Biochemist: This site on cytidine deaminase mixes aromatic and aliphatic patches with charged side chains and exposed loop backbone. How does a minibinder cover the greasy parts while satisfying the polar groups it takes away from water?

The target is: MDYKNLVSKAFEGRKNAYAPYSNFKVGAAVLAEDGKVYTGCNIENASYGATNCAERTAIFKAISEGNRAIKAIAIVGVENDYTYPCGVCRQVIAEFASKDAEIILGKGESEYIVKTLDELLPGAFTKEDLNK

The starting binder is: GPAERRAAEKEADRRLMEWQREAKEIRKDPGVSKKEKRRAARAYRRKFAALRREMIAFYRREGVPPINYPYQQMMQSIEGLLRQVLRLLQ

Predicted structure:
Amino acid sequence: MDYKNLVSKAFEGRKNAYAPYSNFKVGAAVLAEDGKVYTGCNIENASYGATNCAERTAIFKAISEGNRAIKAIAIVGVENDYTYPCGVCRQVIAEFASKDAEIILGKGESEYIVKTLDELLPGAFTKEDLNK
Amino acid sequence: GPAERRAAEKEADRRLMEWQREAKEIRKDPGVSKKEKRRAARAYRRKFAALRREMIAFYRREGVPPINYPYQQMMQSIEGLLRQVLRLLQ
Repeated sequence: MDYKNLVSKAFEGRKNAYAPYSNFKVGAAVLAEDGKVYTGCNIENASYGATNCAERTAIFKAISEGNRAIKAIAIVGVENDYTYPCGVCRQVIAEFASKDAEIILGKGESEYIVKTLDELLPGAFTKEDLNK
Repeated sequence: GPAERRAAEKEADRRLMEWQREAKEIRKDPGVSKKEKRRAARAYRRKFAALRREMIAFYRREGVPPINYPYQQMMQSIEGLLRQVLRLLQ
């Protein structure tokens, strides 16, 4: 896996963030099962609850192109810290993540850490929980 | 300030993850009755509600309005993870 390249793609996505109210910009890049990279950014909304995260933007683009699984996702935000996905976005990742999917959190263009889904959402609700 | 906000958000996230982990362990334990699961669910509703109030008060003190992405992200996380905890305990 070329983690730096995926982080770079997440920063490209971040450039298009729509955050006029907070100026808090987030980018994401999804490596999907088709081998393509789909980018996303956060999109604020004046209406409470309508704000959408970068992770969902990227994932839903990949899904809308026919993918059903993602292999990795990179997430970037503020320059001096790692930006973690929120609980809802972690659950969206869990829905489509392949078994060995990797979550890459970037800080600046050259620094990143790699997390597993279990590290970020221990005890995630899964399709298996529905089949009981 | 920003450092205090990040620290508060990280602590809130830690608590939410802990509660999710606990709920999954309860779901896995065949020794926990359905009645006990309902009692646990009521307790988690209270814990999540308290955290929500705490974070809203914190953001008000820090001058972070509800329209801002960090505020919205925190509220979505609290509400979404509560739904997952409750489904684990069904």

Structural biologist: It brings helix 1, helix 3 and the loop before helix 3 to the site. The structures, and the binding outcomes drawn from them, are computed rather than measured. Each substitution is made in the working design, the best so far, and compared with it.

Biochemist: Where does R27->H land relative to the starting design?

Structural biologist: Below it in predicted binding. R27, on the binder's helix 1, forms a salt bridge with target D129. Histidine is shorter and mostly neutral, so it probably cannot keep that pairing, though this design's placement is too uncertain to tell.

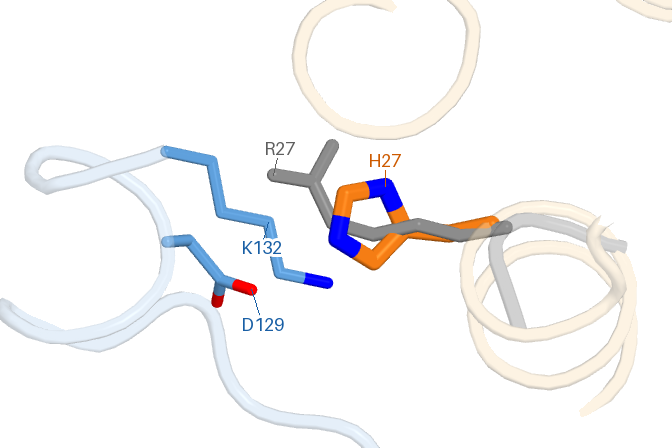
R27->H laid onto the earlier pose, with the old side chain gray, the new one orange, and target D129 and K132 blue. Each close-up shows one of several predicted models, with close polar atoms joined by dashes; the text follows the consensus of the predictions, so the two can differ.

Biochemist: Say we put M17->V into the binder. Gain, loss or no real change?

Structural biologist: A predicted gain, and V17 enters the working design. On helix 1, methionine touches target L121 and P122, while valine touches only P122. Binder Q20 gains a hydrogen bond to that proline's backbone, binder K24 settles against the same proline, and binder I67 reaches target Y48. The smaller side chain may let its neighbours fit more closely.

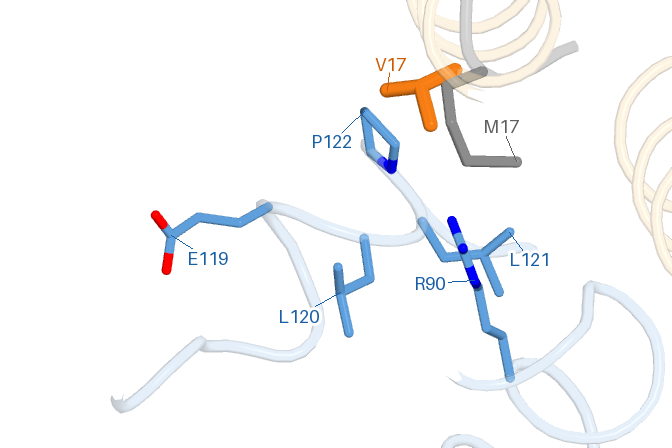
M17->V with target L120, L121 and P122.

Biochemist: Does Y69->T gain or lose predicted affinity?

Structural biologist: It is predicted to lose a great deal. Y69, on the binder's helix 3, nestles among target F24, V26, N42, E44, T51 and C53. Threonine keeps the backbone hydrogen bond to E44 and adds another bond to it, but packs against F24 alone. Binder Q76 also loses its bond to the target's T51 backbone. The new polar contact apparently cannot replace a ring that fills the pocket.

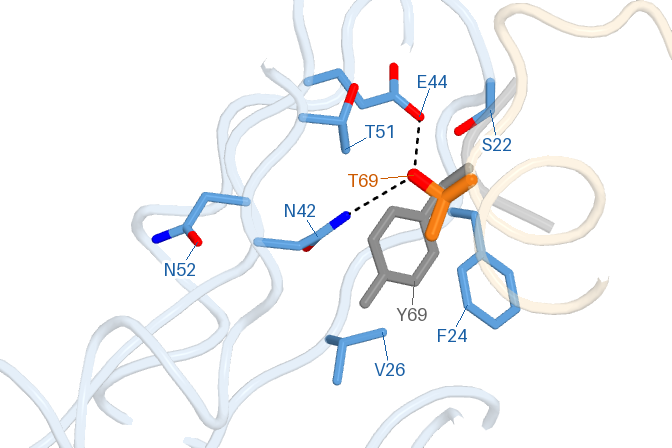
Y69->T with target F24, V26, N42, E44 and T51.

Biochemist: Does R87->V bring about stronger modelled binding?

Structural biologist: No, modelled binding weakens sharply. Binder R87 lies against target F125 from helix 3. Arginine's long chain and flat charged end both suit an aromatic ring, which valine may be too short to reach. That is an inference, since the variant has no reliable placement.

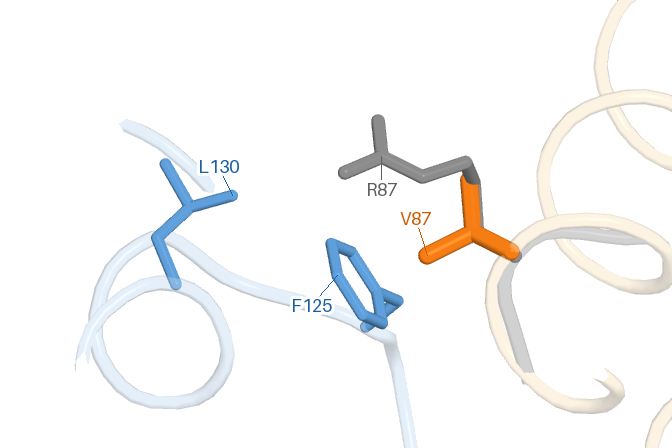
R87->V laid onto the earlier pose, with target F125 and L130.

Biochemist: Is predicted binding enhanced by Q20->N?

Structural biologist: No, it is predicted to diminish. Binder Q20, on helix 1, contacts target L121 and P122 and bonds to the P122 backbone. Asparagine, a carbon shorter, only grazes them, suggesting that reach matters. Binder Q84 gains a bond to the target's G123 backbone, but binder Q76, L81 and Q84 lose interactions with target T51, L121 and Q91, respectively.

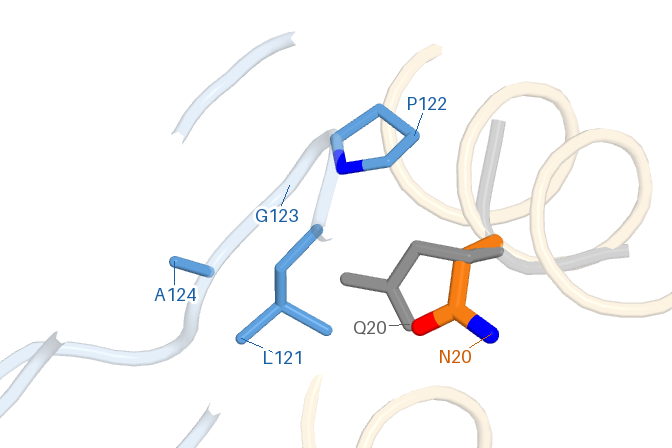
Q20->N with target L121, P122, G123 and A124.

Biochemist: Would S77->Y help or hurt?

Structural biologist: Hurt, with a steep drop in expected binding. On helix 3, binder S77 sits against target C86 and hydrogen-bonds to the target's G87 backbone. There is probably no room for a ring so near the main chain, although the prediction cannot settle where this variant sits.

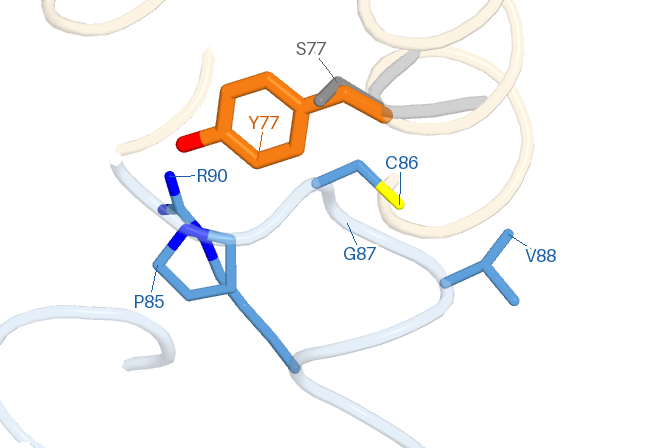
S77->Y laid onto the earlier pose, with target C86, G87 and V88.

Biochemist: Where does Q84->M land relative to the working design?

Structural biologist: Far below it in the predictions. Binder Q84, on helix 3, fits among target Q91, L121, A124 and F125 and bonds to the F125 backbone. Methionine retains only the packing with Q91 and F125, and lacks the amide that likely fixes glutamine in place. Binder Q20 and K24 also trade their contacts with target P122 for target G123 and A124, respectively.

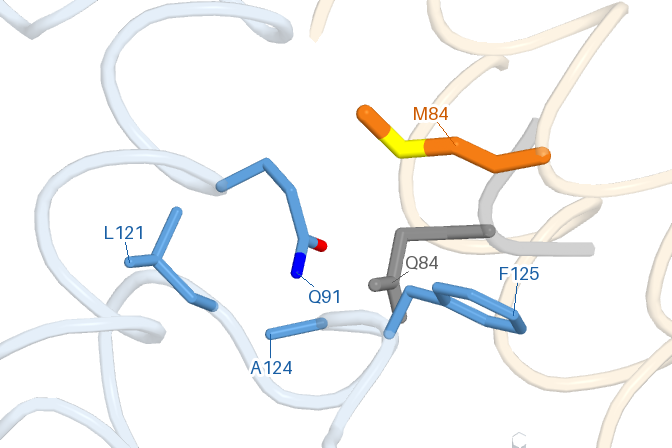
Q84->M with target Q91, L121, A124 and F125.

Biochemist: Suppose the binder carries K10->R. Gain, loss or no real change?

Structural biologist: No real change is predicted, so the working design keeps K10. Either side chain forms a salt bridge from helix 1 to target D81, which suggests that positive charge matters more here than exact shape.

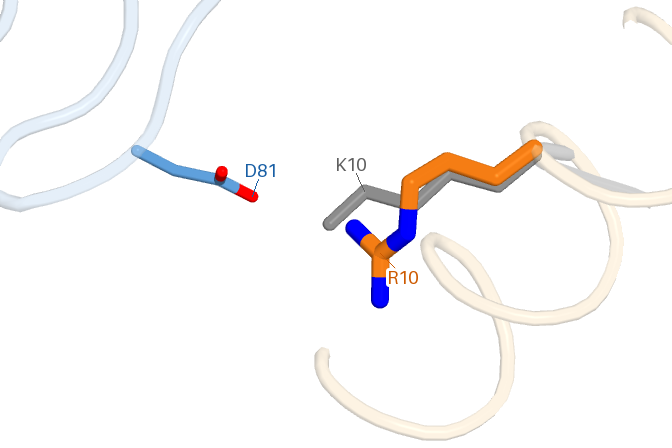
K10->R with target D81.

Biochemist: Explain whether R21->F gains or loses computed affinity.

Structural biologist: Computed affinity falls heavily. Binder R21, on helix 1, rests on target P122, and phenylalanine extends that contact to target G123. However, binder Q20 leaves target L121 and P122 for G123, while binder K24 gains a bond to the target's A124 backbone. The ring may cost more by displacing its neighbours than it earns in packing.

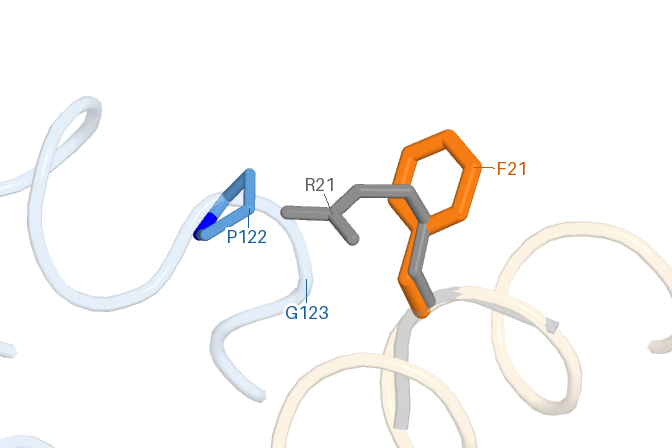
R21->F with target P122 and G123, the old binder laid onto the new pose.

Biochemist: Does K24->Y give stronger predicted binding?

Structural biologist: Yes, stronger binding is predicted, and Y24 joins V17 in the working design. Lysine at this helix 1 position touches target P122 and G123, and tyrosine only G123. A flat ring may lie well on the backbone that glycine leaves exposed, but the contacts alone do not explain the gain.

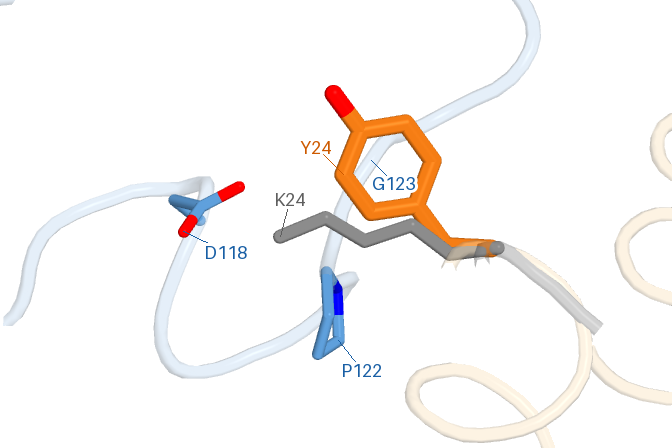
K24->Y with target D118, P122 and G123.

Biochemist: Is modelled binding enhanced by Q72->Y?

Structural biologist: No, it is greatly diminished in the model. Binder Q72, on helix 3, leans on target Y48, whereas tyrosine finds no consistent partner and the whole binder shifts. Binder P70 now meets target Y48, and binder Y71 meets target Y21 and E44, but binder P66 leaves Y48 and binder R6 loses its salt bridge to target D81. The ring seems not to fit the original arrangement.

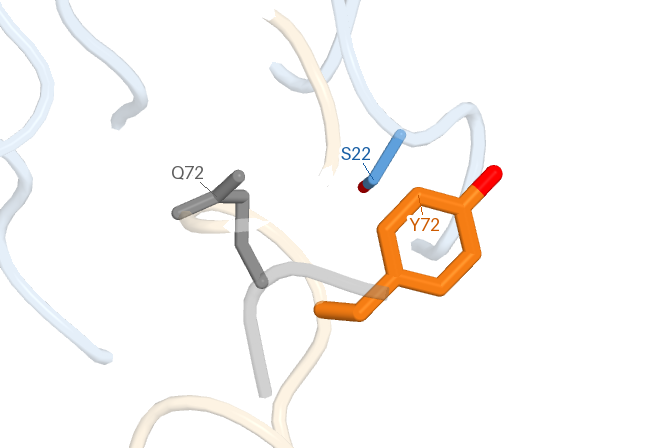
Q72->Y with target S22, the old binder laid onto the new pose.

Biochemist: And Q84->N, help or harm?

Structural biologist: Harm, as predicted binding drops. Asparagine keeps the hydrogen bond to the target's F125 backbone, but gives up glutamine's packing and its bond to target Q91. Binder Q73, L81 and L88 also lose interactions with target Y84, L121 and F125, respectively. An amide alone is apparently insufficient without the length to fill this space.

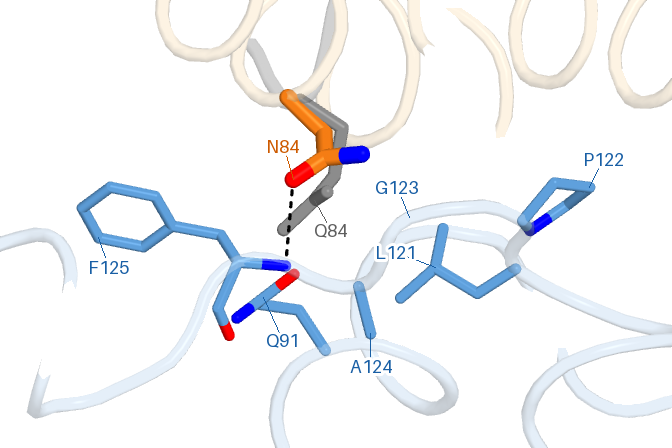
Q84->N with target Q91, L121, A124 and F125.

Biochemist: Where does P66->R stand against the working design?

Structural biologist: On par in predicted binding, so P66 stays. Both residues contact target Y48 from the binder's loop, so proline's rigid ring does not seem essential there.

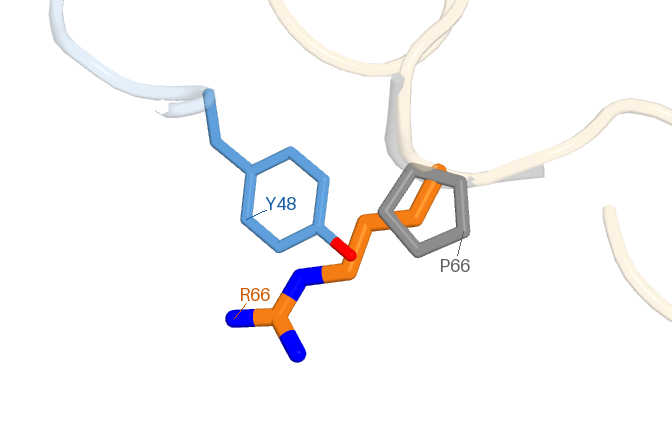
P66->R with target Y48.

Biochemist: Say we introduce Q73->H. Gain, loss or no real change?

Structural biologist: A computed gain, and H73 is carried forward with V17 and Y24. Glutamine at this helix 3 position touches target C86 and bonds to the target's Y84 backbone. Histidine does both and also bonds to the C86 backbone, perhaps because its ring holds its nitrogens in a suitable geometry. Binder R5 and R6 gain salt bridges to target E79, and binder Q76 gains a main-chain bond with target V88, though binder S77 loses its packing with C86.

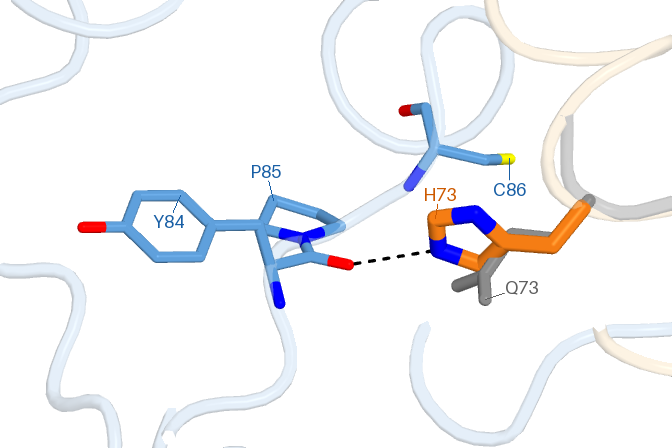
Q73->H with target Y84, P85 and C86.

Biochemist: Is K10->E expected to gain or lose affinity?

Structural biologist: It is expected to lose affinity. The salt bridge to target D81 gives way to neighbouring negative charges. Repulsion is the likely cause, consistent with arginine being tolerated here. Binder R6 also loses its bridge to target E79, and binder Y69 loses its contact with target N42 and its backbone bond to target E44.

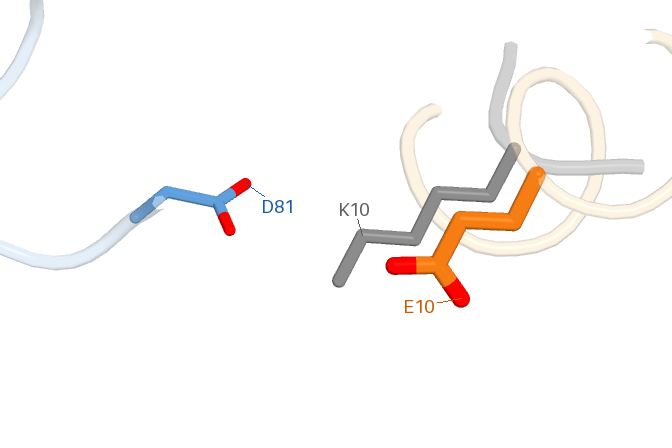
K10->E with target D81.

Biochemist: Does Q76->F bring about stronger computed binding?

Structural biologist: No, computed binding weakens. From helix 3, binder Q76 hydrogen-bonds to target R56 and the target's T51 backbone. Phenylalanine keeps the packing with target C86 and V88 and adds G49, but loses those bonds and the main-chain bond with V88. It probably covers polar groups without offering them a partner.

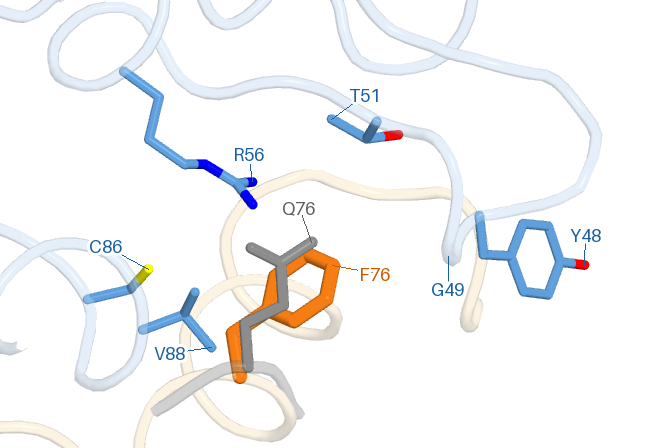
Q76->F with target G49, T51, R56, C86 and V88.

Biochemist: Does I67->P enhance predicted binding?

Structural biologist: No, predicted binding is diminished. I67, in the binder's loop, spans target Y21, A46 and Y48, while proline reaches only Y48. Binder P66, N68 and Y69 also lose contact with target Y48, S22 and N42, respectively, so consecutive prolines may constrain the loop into a poorer shape.

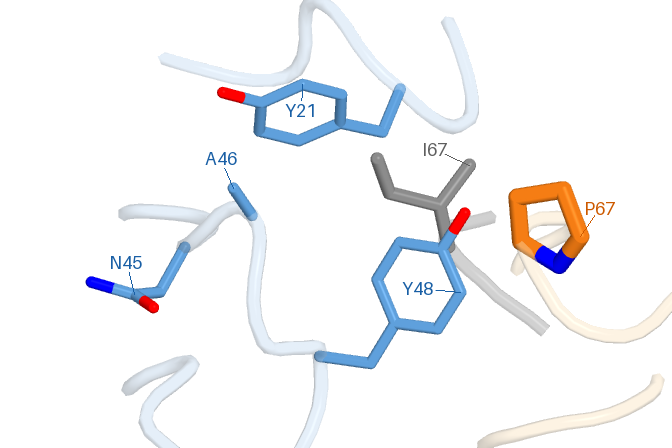
I67->P with target Y21, A46 and Y48.

Biochemist: Would Q84->R help or hurt?

Structural biologist: Hurt, since modelled binding drops. Arginine gains a salt bridge to target D129 and a bond to the target's P122 backbone, but gives up target A124 and F125, including the backbone bond. Binder Q20 loses its bond to P122 and its contact with target L121, and binder R27 leaves F125. Taken with methionine and asparagine, this suggests the position needs both glutamine's length and its amide.

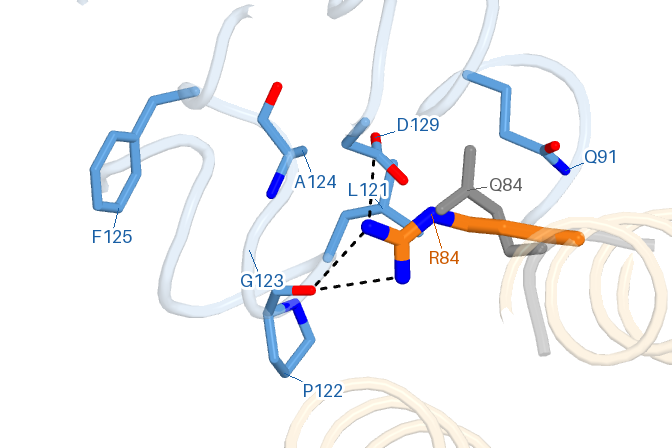
Q84->R with target Q91, L121, P122, F125 and D129.

Biochemist: Where does N68->S land relative to the working design?

Structural biologist: Below it in predicted binding. N68, in the binder's loop, rests against target S22, whereas serine only brushes target S22 and E44. The smaller side chain probably leaves a gap.

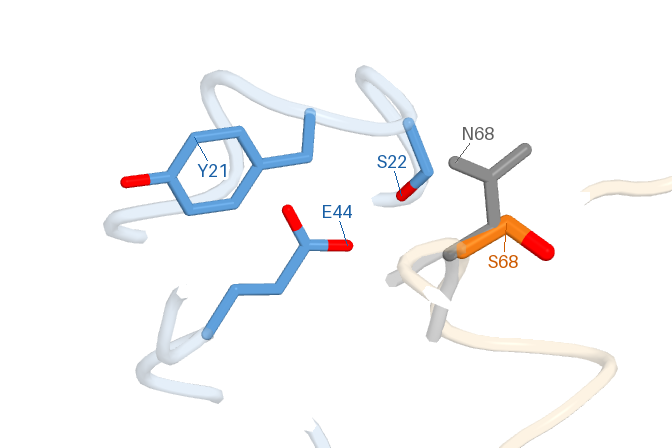
N68->S with target Y21, S22 and E44.

Biochemist: Which design comes out best overall?

Structural biologist: The one carrying M17->V/K24->Y/Q73->H. It is predicted to bind far better than the start, and its interface is modelled with confidence.

Its sequence is: GPAERRAAEKEADRRLVEWQREAYEIRKDPGVSKKEKRRAARAYRRKFAALRREMIAFYRREGVPPINYPYQHMMQSIEGLLRQVLRLLQ

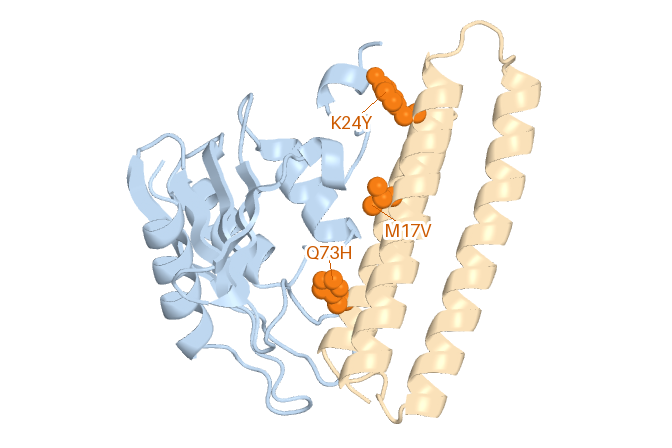
The final complex, with the target pale blue, the binder pale orange and the side chains of M17->V/K24->Y/Q73->H as orange spheres.

Biochemist: So what does this target want from a binder?

Structural biologist: On helix 3, the predictions favor a pocket-filling ring at Y69 and polar side chains sized to meet the target's backbone at H73, Q76, S77 and Q84. They also favor keeping binder Q72 against target Y48 and the long binder R87 against target F125. In the binder's loop, I67 and N68 supply packing, while position 66 accepts proline or arginine.

On helix 1, they favor a positive charge at position 10 facing target D81, and R27 facing target D129. Between these, the binder's compact V17, its Q20 and R21, and its aromatic Y24 cover the target loop around P122 and G123.

The predictions argue against an acid at binder position 10, against shortening 20, 27, 68, 69, 84 or 87, and against proline at 67. They also disfavor large aromatic rings at 21, 72, 76 and 77. A new contact seems to be worth little here if it costs an existing hydrogen bond to the target's backbone.